The target is a bacterial purine nucleoside phosphorylase.

Target sequence: MIFDFSDKINQNGLKLIFSNAEESSILTKKSIVSMVQTHSTNIEMVNNKKLAYSNVDGIFSCNKNYALQVKTADCLPIFFVHEHENIFGVIHAGWKGLKNGIISKSSNLLKNHINDFNEITAFIGPSISQKNYEVKNEFIDYFGNKFIDKVEDKFFCNLKGVASSQLQKIGVKNIIDCNQCTYENNNYHSYRRNKTSKRMTGLIYYE

Starting antibody Fv, heavy chain (H:) and light chain (L:): VH: EVQLVESGGVLVKPGGSLKLSCAASGFTFSRYSMSWVRQTPEKRLEWVATIKSRRNKTYYTDDVKGRFTVSRDNARNNLFLQMSHLRSEDTGIYYCSRLNPGDVLEFWGRGTTLTVSS VL: DIQMTQSPTSLSVSVGETVTITCRISENVRLFVAWYQQKEGKSPQLLVYAADILEDGVPSRFSGSGSGTQYSLKINSLQSEDFGNYYCQHNYKYPWTFGGGTKVEIK

Predicted structure:
């Protein structure tokens, strides 16, 4: 099944899709750049000679001939596009990456290519919603009370809210949330729902 | 070291015209958006105008639209504010400021004083 | 235009006291708030941006907080060099506007 979010970003030729299928190579004719994601804050600029990056949770490209891939099952896939420059990217942001500064590191990379962050759009793809992301109270120390909801004796973390706040702090004003919960919608793979080893494949590319 | 030095502020009669300049040094001027901010005699701060680094796109506060023009000379590292139809309420200290990519007024010049009085 | 109401208008305080300045804003500005200090006869200087990020070189006794429509600047253990005027500002959308200022002076 393919979930197409391309029309959420008003940009000519842009494709932004997710699939729950096992095989990702049939989703596009473009060369696919992939990551072995480790919940790190490691980010790479795509090299024209390299299509796979180990121990990397974010990839950016200045070459629109590549498709950029992310794998998720509840963690936030965050896509970056620019209105005019030929730079785009995706990061995999779970609670560890968010706590340890993957969005801030993305800002440092973007500053080398972009002079005005008002022209960036950040898109948060399908991920786990606050009401389904139960955590321990130590998350209050990580992200503060603002993003933690206490319901009876349980705590629930708003990872999308954390990410949006961090994106705003680096100067990104245009933040789009697809408003899809991977836990609630059974068509998405969710680790939190059933401990699956399966992953959603997210792709961003230009046709 | 980032340096911003404004000049050209003088006494001008109402209805007059004046061009302010801001000389920039210590950074790659063409990469940064720039703003003018004024401070009234009552010590209020008012954003006046912004010129973006990309395509020289400009923005103005409402009460100066049609009277003020912000411009830049990237070859000579100068920011300008051309003012016309000056009013007594335009009196104040005019600062130029360098913006970061998130539009924060990060570095401010020393200011130049404009007085509009008959 | 987004209106920014800064309180108090002035404070008389002694060195070593803690000061809190509040900025109430007419709409949600999504953390796009900065704070400036202006000492007598000087230009404004950035203290805090993005609501709570301290500008490089600003002493850690300054801190920002808030969200939505209410933001604050706090000065812990105020020093003699901290007397002056303080302004909040939003850069969320044009036109950008400033608060009316808070004068912090020696008691």
């Amino acid at each position: 099944m393919i979930f197409d979010f391309s029309d959420k970003i008003n940009q000519n030729g842009l494709k932004l899709i997710f699939s729950n299928a096992e095989e990702s190579s049939i989703l596009t004719k473009k060369s696919i750049v992939s990551m072995v994601q480790t919940h790190s804050t490691n980010i790479e600029m795509v090299n024209n000679k390299k299509l796979a990056y180990s121990n990397v949770d974010g990839i950016f490209s200045c070459n629109k001939n590549y498709a950029l891939q992310v794998k998720t099952a509840d963690c936030l896939p965050i896509f970056f596009v620019h209105e005019h420059e030929n730079i785009f990217g995706v990061i995999h942001a779970g609670w560890k990456g968010l706590k340890n500064g993957i969005i801030s590191k993305s800002s440092n990379l973007l500053k080398n290519h972009i002079n005005d962050f008002n022209e960036i759009t950040a898109f948060i793809g399908p991920s786990i919603s606050q009401k389904n992301y139960e955590v321990k109270n130590e998350f209050i120390d990580y992200f503060g009370n603002k993003f933690i909801d206490k319901v009876e004796d349980k705590f629930f973390c708003n990872l999308k809210g954390v990410a949006s706040s961090q994106l705003q702090k680096i100067g990104v004003k245009n933040i789009i949330d697809c408003n899809q919960c991977t836990y609630e919608n059974n068509n998405y793979h969710s680790y939190r729902r059933n401990k699956t080893s399966k992953r959603m494949t997210g792709l961003i590319y230009y046709e | 070291e980032v340096q911003l030095v404004e000049s050209g502020g003088v006494l001008v009669k109402p209805g007059g015209s004046l061009k302010l300049s801001c000389a920039a040094s210590g950074f790659t001027f063409s990469r940064y958006s720039m703003s003018w901010v004024r401070q009234t005699p009552e010590k209020r701060l008012e954003w006046v105008a912004t010129i973006k680094s990309r395509r020289n796109k400009t923005y103005y506060t409402d009460d100066v639209k049609g009277r003020f023009t912000v411009s830049r000379d990237n070859a000579r590292n100068n920011l300008f504010l051309q003012m016309s139809h000056l009013r007594s309420e335009d009196t104040g200290i005019y600062y130029c400021s360098r913006l970061n990519p998130g539009d924060v007024l990060e570095f401010w010049g020393r200011g130049t004083t404009l007085t509009v009085s008959s | 235009d987004i209106q920014m109401t800064q309180s108090p208008t002035s404070l008389s305080v002694s060195v070593g006291e803690t000061v809190t300045i509040t900025c109430r804003i007419s709409e949600n500005v999504r953390l796009f708030v900065a704070w400036y200090q202006q000492k007598e006869g000087k230009s404004p200087q950035l203290l805090v941006y993005a609501a709570d990020i301290l500008e490089d070189g600003v002493p850690s006794r300054f801190s920002g907080s808030g969200s939505g429509t209410q933001y604050s600047l706090k000065i812990n253990s105020l020093q003699s060099e901290d007397f002056g005027n303080y302004y909040c500002q939003h850069n969320y959308k044009y036109p950008w506007t400033f608060g009316g200022g808070t004068k912090v002076e020696i008691k």

The structures and binding effects described here were all calculated; none was measured in an experiment.

The first step made the substitution L:F32S in CDR-L1, and it was computed to be strongly unfavorable, so the parent sequence stayed as it was. (Residue numbers simply run along each chain.) In the parent, the aromatic ring of L:Phe32 packed against the target's Gln168, Gly171 and Lys173. With serine there, the model no longer placed this part of the interface with any confidence. A likely reason is that serine is too small and too polar to replace the ring's nonpolar surface.

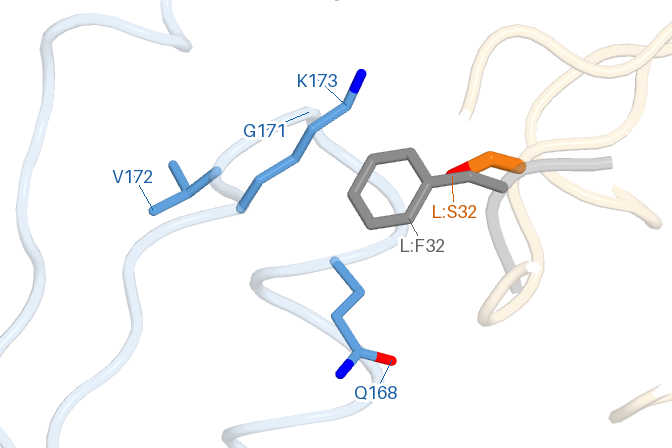
L:F32S, with the old side chain in gray, the new one in orange and the target's Gln168, Gly171, Val172 and Lys173 in blue. Only one of the repeated predictions is pictured each time, with dashes for its possible hydrogen bonds; the text follows the consensus of the predictions, so the two can differ.

The next step moved to CDR-L2 with the substitution L:A50I, which was expected to reduce affinity greatly; the parent sequence was kept. L:Ala50 is a small residue that lay against the target's Lys169. Isoleucine is also nonpolar but much bulkier, and its position in the complex could not be modelled reliably. The change in size is the obvious suspect, since the character of the side chain hardly altered, though without a dependable structure this remains an inference.

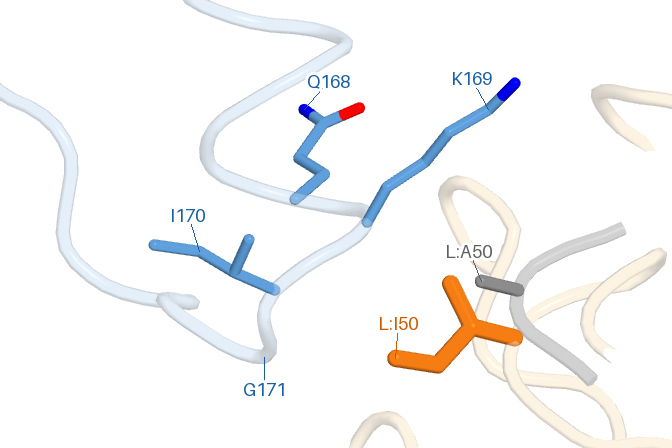
L:A50I, shown with the target's Gln168, Lys169, Ile170 and Gly171.

On the heavy chain, the substitution H:R55F in CDR-H2 was predicted to diminish binding by a wide margin, and it was not carried forward. H:Arg55 had both hydrogen bonded to the target's His84 and packed against it. Phenylalanine preserved the packing but had no means of making the side-chain hydrogen bond. The loss of that polar contact probably contributed to the result, and stacking an aromatic ring near the histidine did not make up for it in the model.

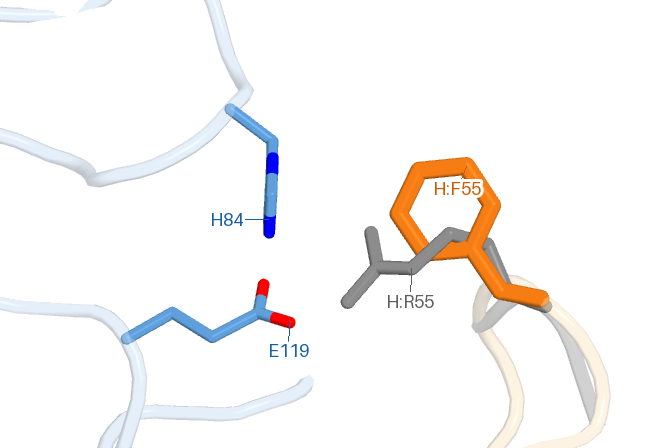
H:R55F, shown with the target's His84 and Glu119.

The substitution H:R31I, in CDR-H1, was predicted to destabilize the complex, though less severely than the steps before it, and the parent sequence again stood. H:Arg31 used its side chain to hydrogen bond to the backbone of the target's Lys111, and it also hydrogen bonded to the target's Asn115. Isoleucine kept a hydrogen bond to Asn115 through its own backbone, but the link to Lys111 disappeared. Isoleucine's side chain cannot hydrogen bond, which fits a partial loss.

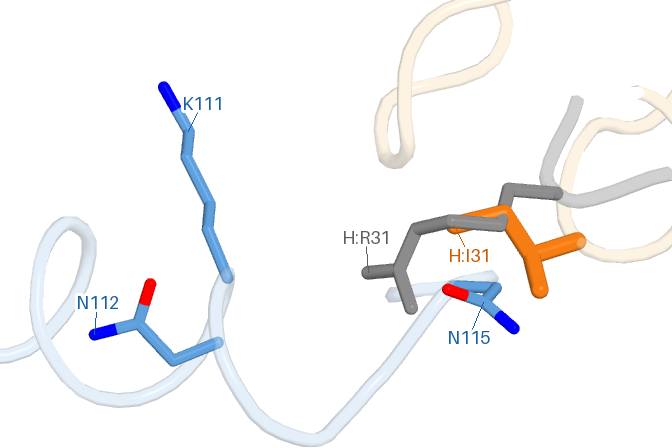
H:R31I, shown with the target's Lys111, Asn112 and Asn115.

The next step returned to the CDR-L1 position with the substitution L:F32H. It was computed to be highly unfavorable and was dropped. Histidine is aromatic, like the phenylalanine it replaced, but its ring is smaller and polar. The packing on the target's Gln168, Gly171 and Lys173 was not recovered in any structure the model could stand behind. Taken with the serine result, this suggests that an aromatic ring alone is not enough here and that its nonpolar character matters too.

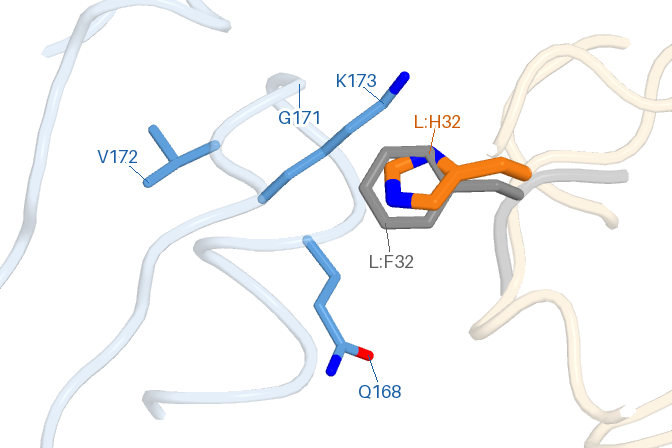
L:F32H, shown with the target's Gln168, Gly171, Val172 and Lys173.

The substitution H:R54K, in CDR-H2, was predicted to boost binding, and it became part of the parent sequence. H:Arg54 had packed on the target's His84 and paired its positive charge with the target's Glu85 and Glu119. H:Lys54 kept only the salt bridge to Glu85. Meanwhile the neighboring H:Lys57 picked up a salt bridge with Glu119, so both acidic residues still had a positive partner. One reading is that sharing the two charges between two lysines suited the site better than loading both onto one arginine.

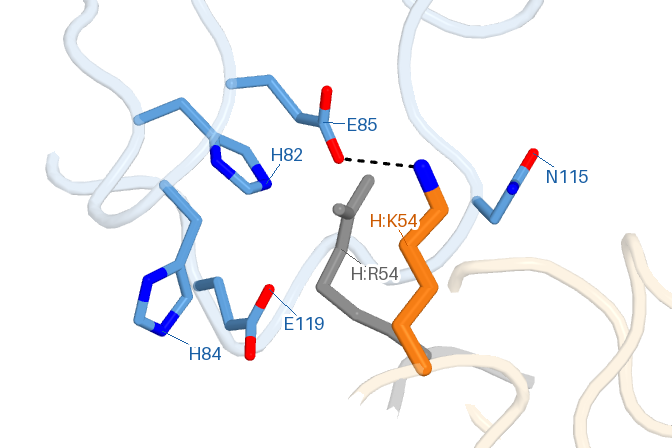
H:R54K, shown with the target's His82, His84, Glu85, Asn115 and Glu119.

With H:Lys54 now in place, the substitution H:R55L was expected to reduce affinity sharply, and the parent sequence was retained. In this parent, H:Arg55 packed on the target's His84 and formed a salt bridge with the target's Glu119. Leucine still touched His84 but carried no charge to offer the glutamate. As with phenylalanine at the same position, the nonpolar contact survived while the polar one was lost, which points to arginine's charge and hydrogen-bonding ability as the valuable part.

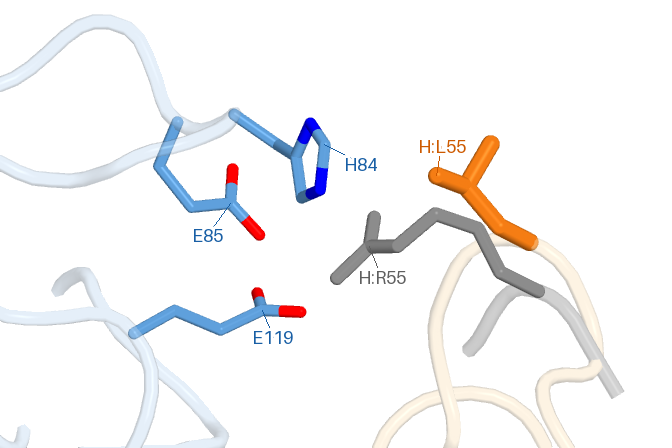
H:R55L, shown with the target's His84, Glu85 and Glu119.

In CDR-L3, the substitution L:N91D was predicted to destabilize the complex severely and went no further. L:Asn91 had reached the target's Lys173 through a backbone hydrogen bond, not through its side chain. Aspartate is nearly the same size and brings a negative charge close to a lysine, which on paper looks attractive. Yet the model could not settle on a trustworthy arrangement for it, and the contacts do not explain why.

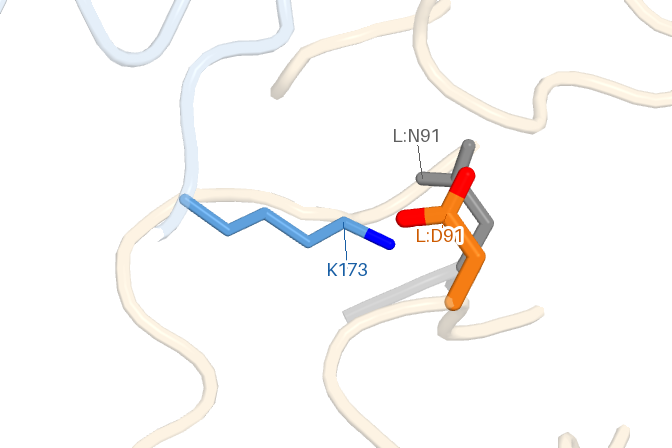
L:N91D, shown with the target's Lys173.

The following step tried the substitution L:F32V, which was computed to be very unfavorable, so the parent sequence was unchanged. Valine, unlike serine or histidine, is fully nonpolar, so this variant kept the character of L:Phe32 while giving up its size and its ring. Even so, the modelled placement was not reliable. The probable lesson is that this position needs the larger aromatic surface to cover the target's Gln168, Gly171 and Lys173.

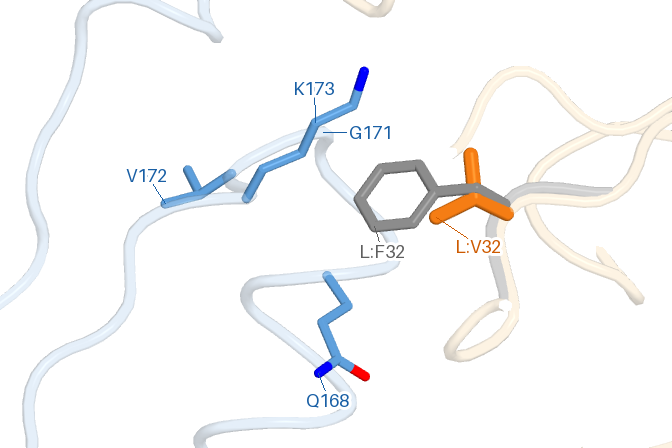
L:F32V, with the variant laid onto the parent's pose, beside the target's Gln168, Gly171, Val172 and Lys173.

Also in CDR-L1, the substitution L:R30G was predicted to stabilize the complex, and it was carried forward. L:Arg30 had made only slight contact with the target's Gln168 and Lys173; L:Gly30 kept a trace of contact with Gln168 alone. The gains appeared at other residues. L:Leu31 now packed on Gln168 and formed a backbone hydrogen bond to it, and H:Pro101 packed on the target's Lys111. Removing a positive charge from beside Lys173 may also have helped, as like charges repel.

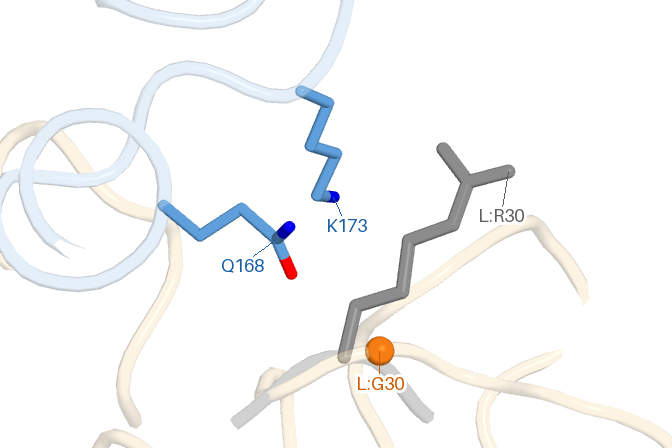
L:R30G, shown with the target's Gln168 and Lys173.

From this updated parent, the substitution L:F32P was expected to reduce affinity heavily, and it was rejected. L:Phe32 still packed on the target's Gln168, Gly171 and Lys173. Proline is nonpolar but smaller, has no aromatic ring and restricts the backbone of the loop that carries it. No dependable position emerged for it. Either the missing ring or the stiffened loop could be responsible, and this variant cannot separate the two.

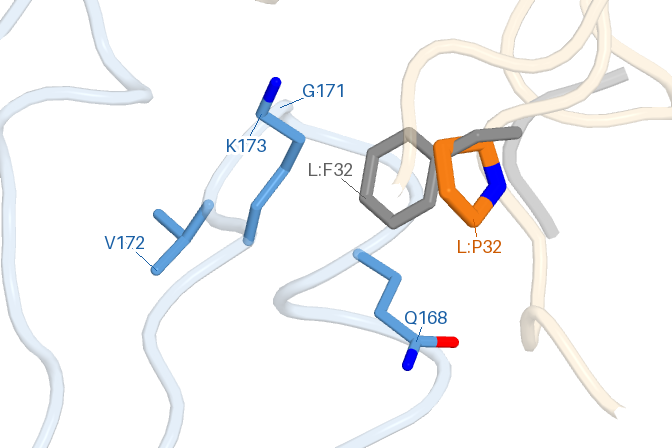
L:F32P, shown with the target's Gln168, Gly171, Val172 and Lys173.

The substitution H:R55I was predicted to diminish binding, by a plain rather than a drastic margin, and the parent sequence remained. By this stage H:Arg55 packed on the target's His84 and bridged to both Glu85 and Glu119. Isoleucine held no lasting contact with the target at all. Losing a positive charge that faced two acids is a sensible explanation for the decline. The contacts do not show why isoleucine fared less badly than leucine or phenylalanine, which at least kept touching His84, although those were tested in earlier parents.

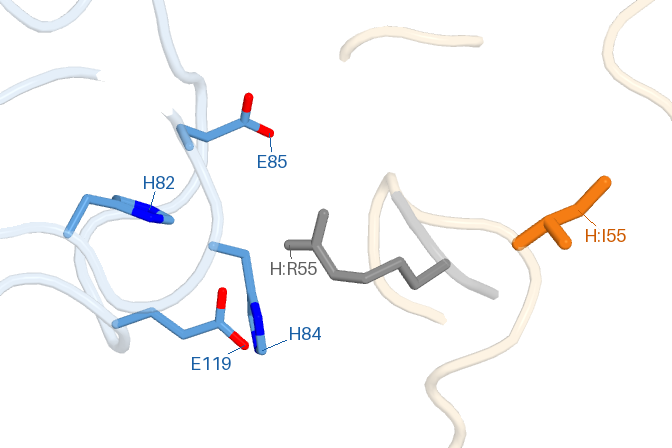
H:R55I, shown with the target's His82, His84, Glu85 and Glu119.

In CDR-L2, the substitution L:D52I was computed to be strongly unfavorable and was set aside. L:Asp52 had formed a salt bridge with the target's Lys169. Isoleucine packed on the same lysine instead, exchanging a charge pair for a nonpolar touch. The modelled pose also shifted, and H:Pro101 lost its packing on the target's Lys111. The missing negative charge is the likeliest root of the problem, though the shift may have added to it.

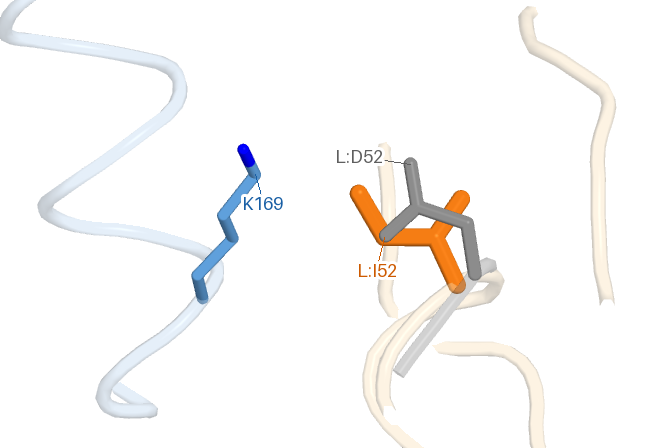
L:D52I, shown with the target's Lys169.

The substitution L:F32D was predicted to destabilize the complex to a large degree, leaving the parent sequence in place. Here the ring that packed on the target's Gln168, Gly171 and Lys173 gave way to a short, negatively charged side chain. The nearby lysine might have seemed a natural partner, but no convincing placement resulted. Presumably the charge could not compensate for the lost nonpolar surface.

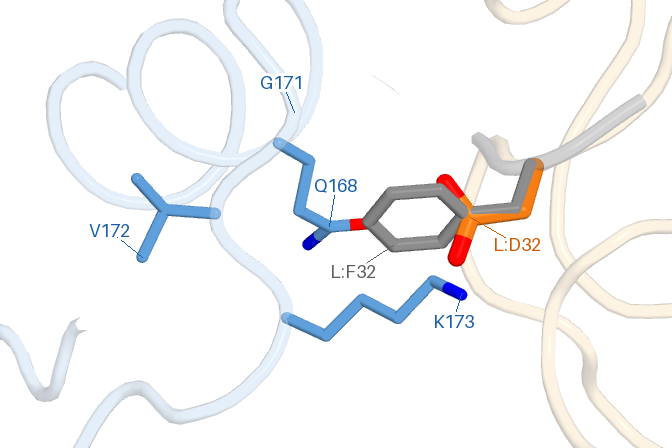
L:F32D, with the variant laid onto the parent's pose, beside the target's Gln168, Gly171, Val172 and Lys173.

Back in CDR-L3, the substitution L:N91Y was expected to enhance affinity, and it joined the parent sequence. L:Tyr91 kept the backbone hydrogen bond to the target's Lys173 that L:Asn91 had made. Around it, H:Asp103 gained a salt bridge with Lys173 and L:Phe32 began packing on the target's Val172, while L:Tyr92 lost its backbone hydrogen bond to Lys173. The larger aromatic side chain may have favored this rearrangement, but the contacts do not show how.

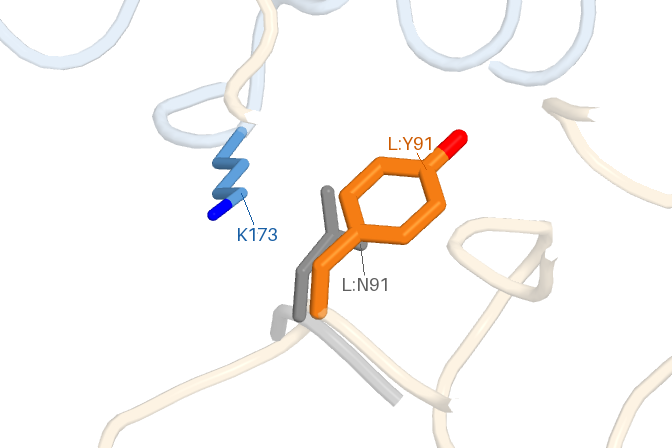
L:N91Y, shown with the target's Lys173.

The substitution H:K57P, in CDR-H2, was predicted to diminish binding severely and was not kept. H:Lys57 had held a salt bridge with the target's Glu119. Proline has no charge, and it made no steady contact with the target. L:Tyr92 regained its backbone hydrogen bond to the target's Lys173, but that did not rescue the variant. Loss of the charge pair is the simplest explanation, with proline's rigidity a possible second factor.

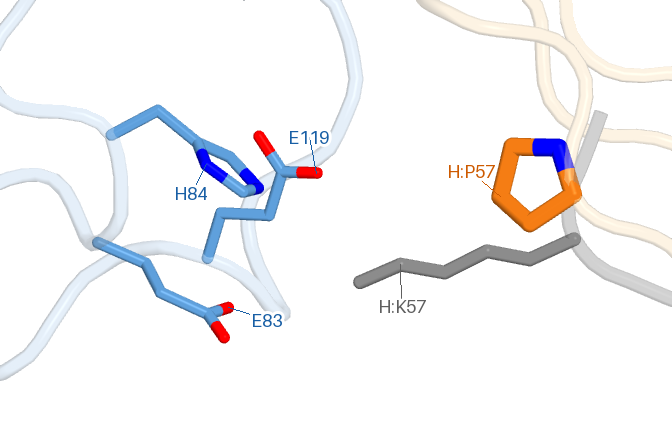
H:K57P, shown with the target's Glu83, His84 and Glu119.

The substitution L:I53V, in CDR-L2, was computed to be neither favorable nor unfavorable to any clear extent, and the parent sequence was left alone. L:Ile53 packed on the target's Lys169, and so did valine. The model also showed L:Tyr92 regaining its backbone hydrogen bond to the target's Lys173, without a noticeable benefit. The two side chains are both nonpolar and differ little in size, which fits the near tie.

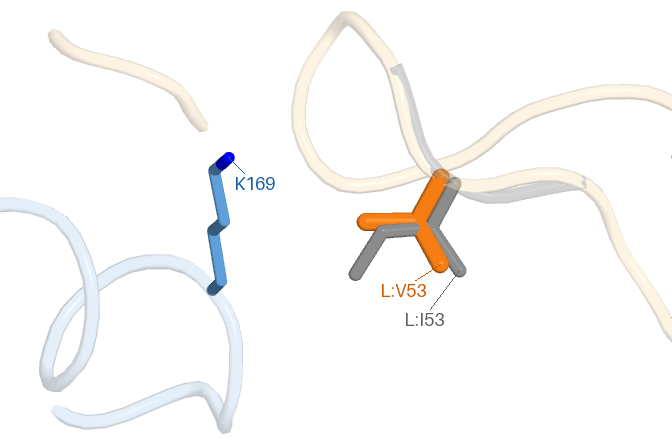
L:I53V, shown with the target's Lys169.

The best design overall was therefore the parent sequence carrying H:R54K, L:R30G and L:N91Y. It was predicted to bind far better than the starting antibody, and its interface was modelled with confidence.

Final design: VH: EVQLVESGGVLVKPGGSLKLSCAASGFTFSRYSMSWVRQTPEKRLEWVATIKSKRNKTYYTDDVKGRFTVSRDNARNNLFLQMSHLRSEDTGIYYCSRLNPGDVLEFWGRGTTLTVSS VL: DIQMTQSPTSLSVSVGETVTITCRISENVGLFVAWYQQKEGKSPQLLVYAADILEDGVPSRFSGSGSGTQYSLKINSLQSEDFGNYYCQHYYKYPWTFGGGTKVEIK

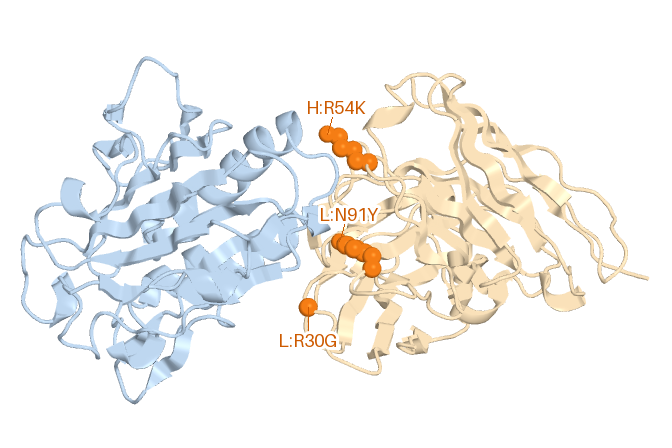
The whole final complex, with the target in pale blue, the binder in pale orange and the side chains that differ from the start as orange spheres.

For anyone designing against this target, the predictions favor matching its charges first. The acidic patch of Glu85 and Glu119 calls for positive side chains from CDR-H2: lysine at H:54, arginine at H:55 and lysine at H:57. Nonpolar replacements at H:55 all lost ground, whether or not they still touched His84, and proline at H:57 did too. On the opposite side, the target's Lys169 wants a negative partner, and aspartate at L:52 supplied it where isoleucine could not.

The second requirement is a phenylalanine at L:32, packed over Gln168, Gly171, Val172 and Lys173. Serine, histidine, valine, proline and aspartate were all predicted to be much worse, so this position is best left alone. Nearby, L:50 should probably stay small, though only isoleucine was tried there, while L:53 accepts either isoleucine or valine. At H:31, arginine was preferred over isoleucine, in keeping with its hydrogen bond to the backbone of Lys111.

Around Lys173, the predictions favor glycine over arginine at L:30, and tyrosine over asparagine at L:91. Aspartate at L:91 was strongly disfavored, so a negative charge near a lysine is no guarantee of a gain. The reasons for these light-chain results are less certain, because much of the change appeared at neighboring residues. What to avoid is clearer: nonpolar side chains in place of the charged residues facing Glu85, Glu119 and Lys169, and any tested substitute for the ring at L:32.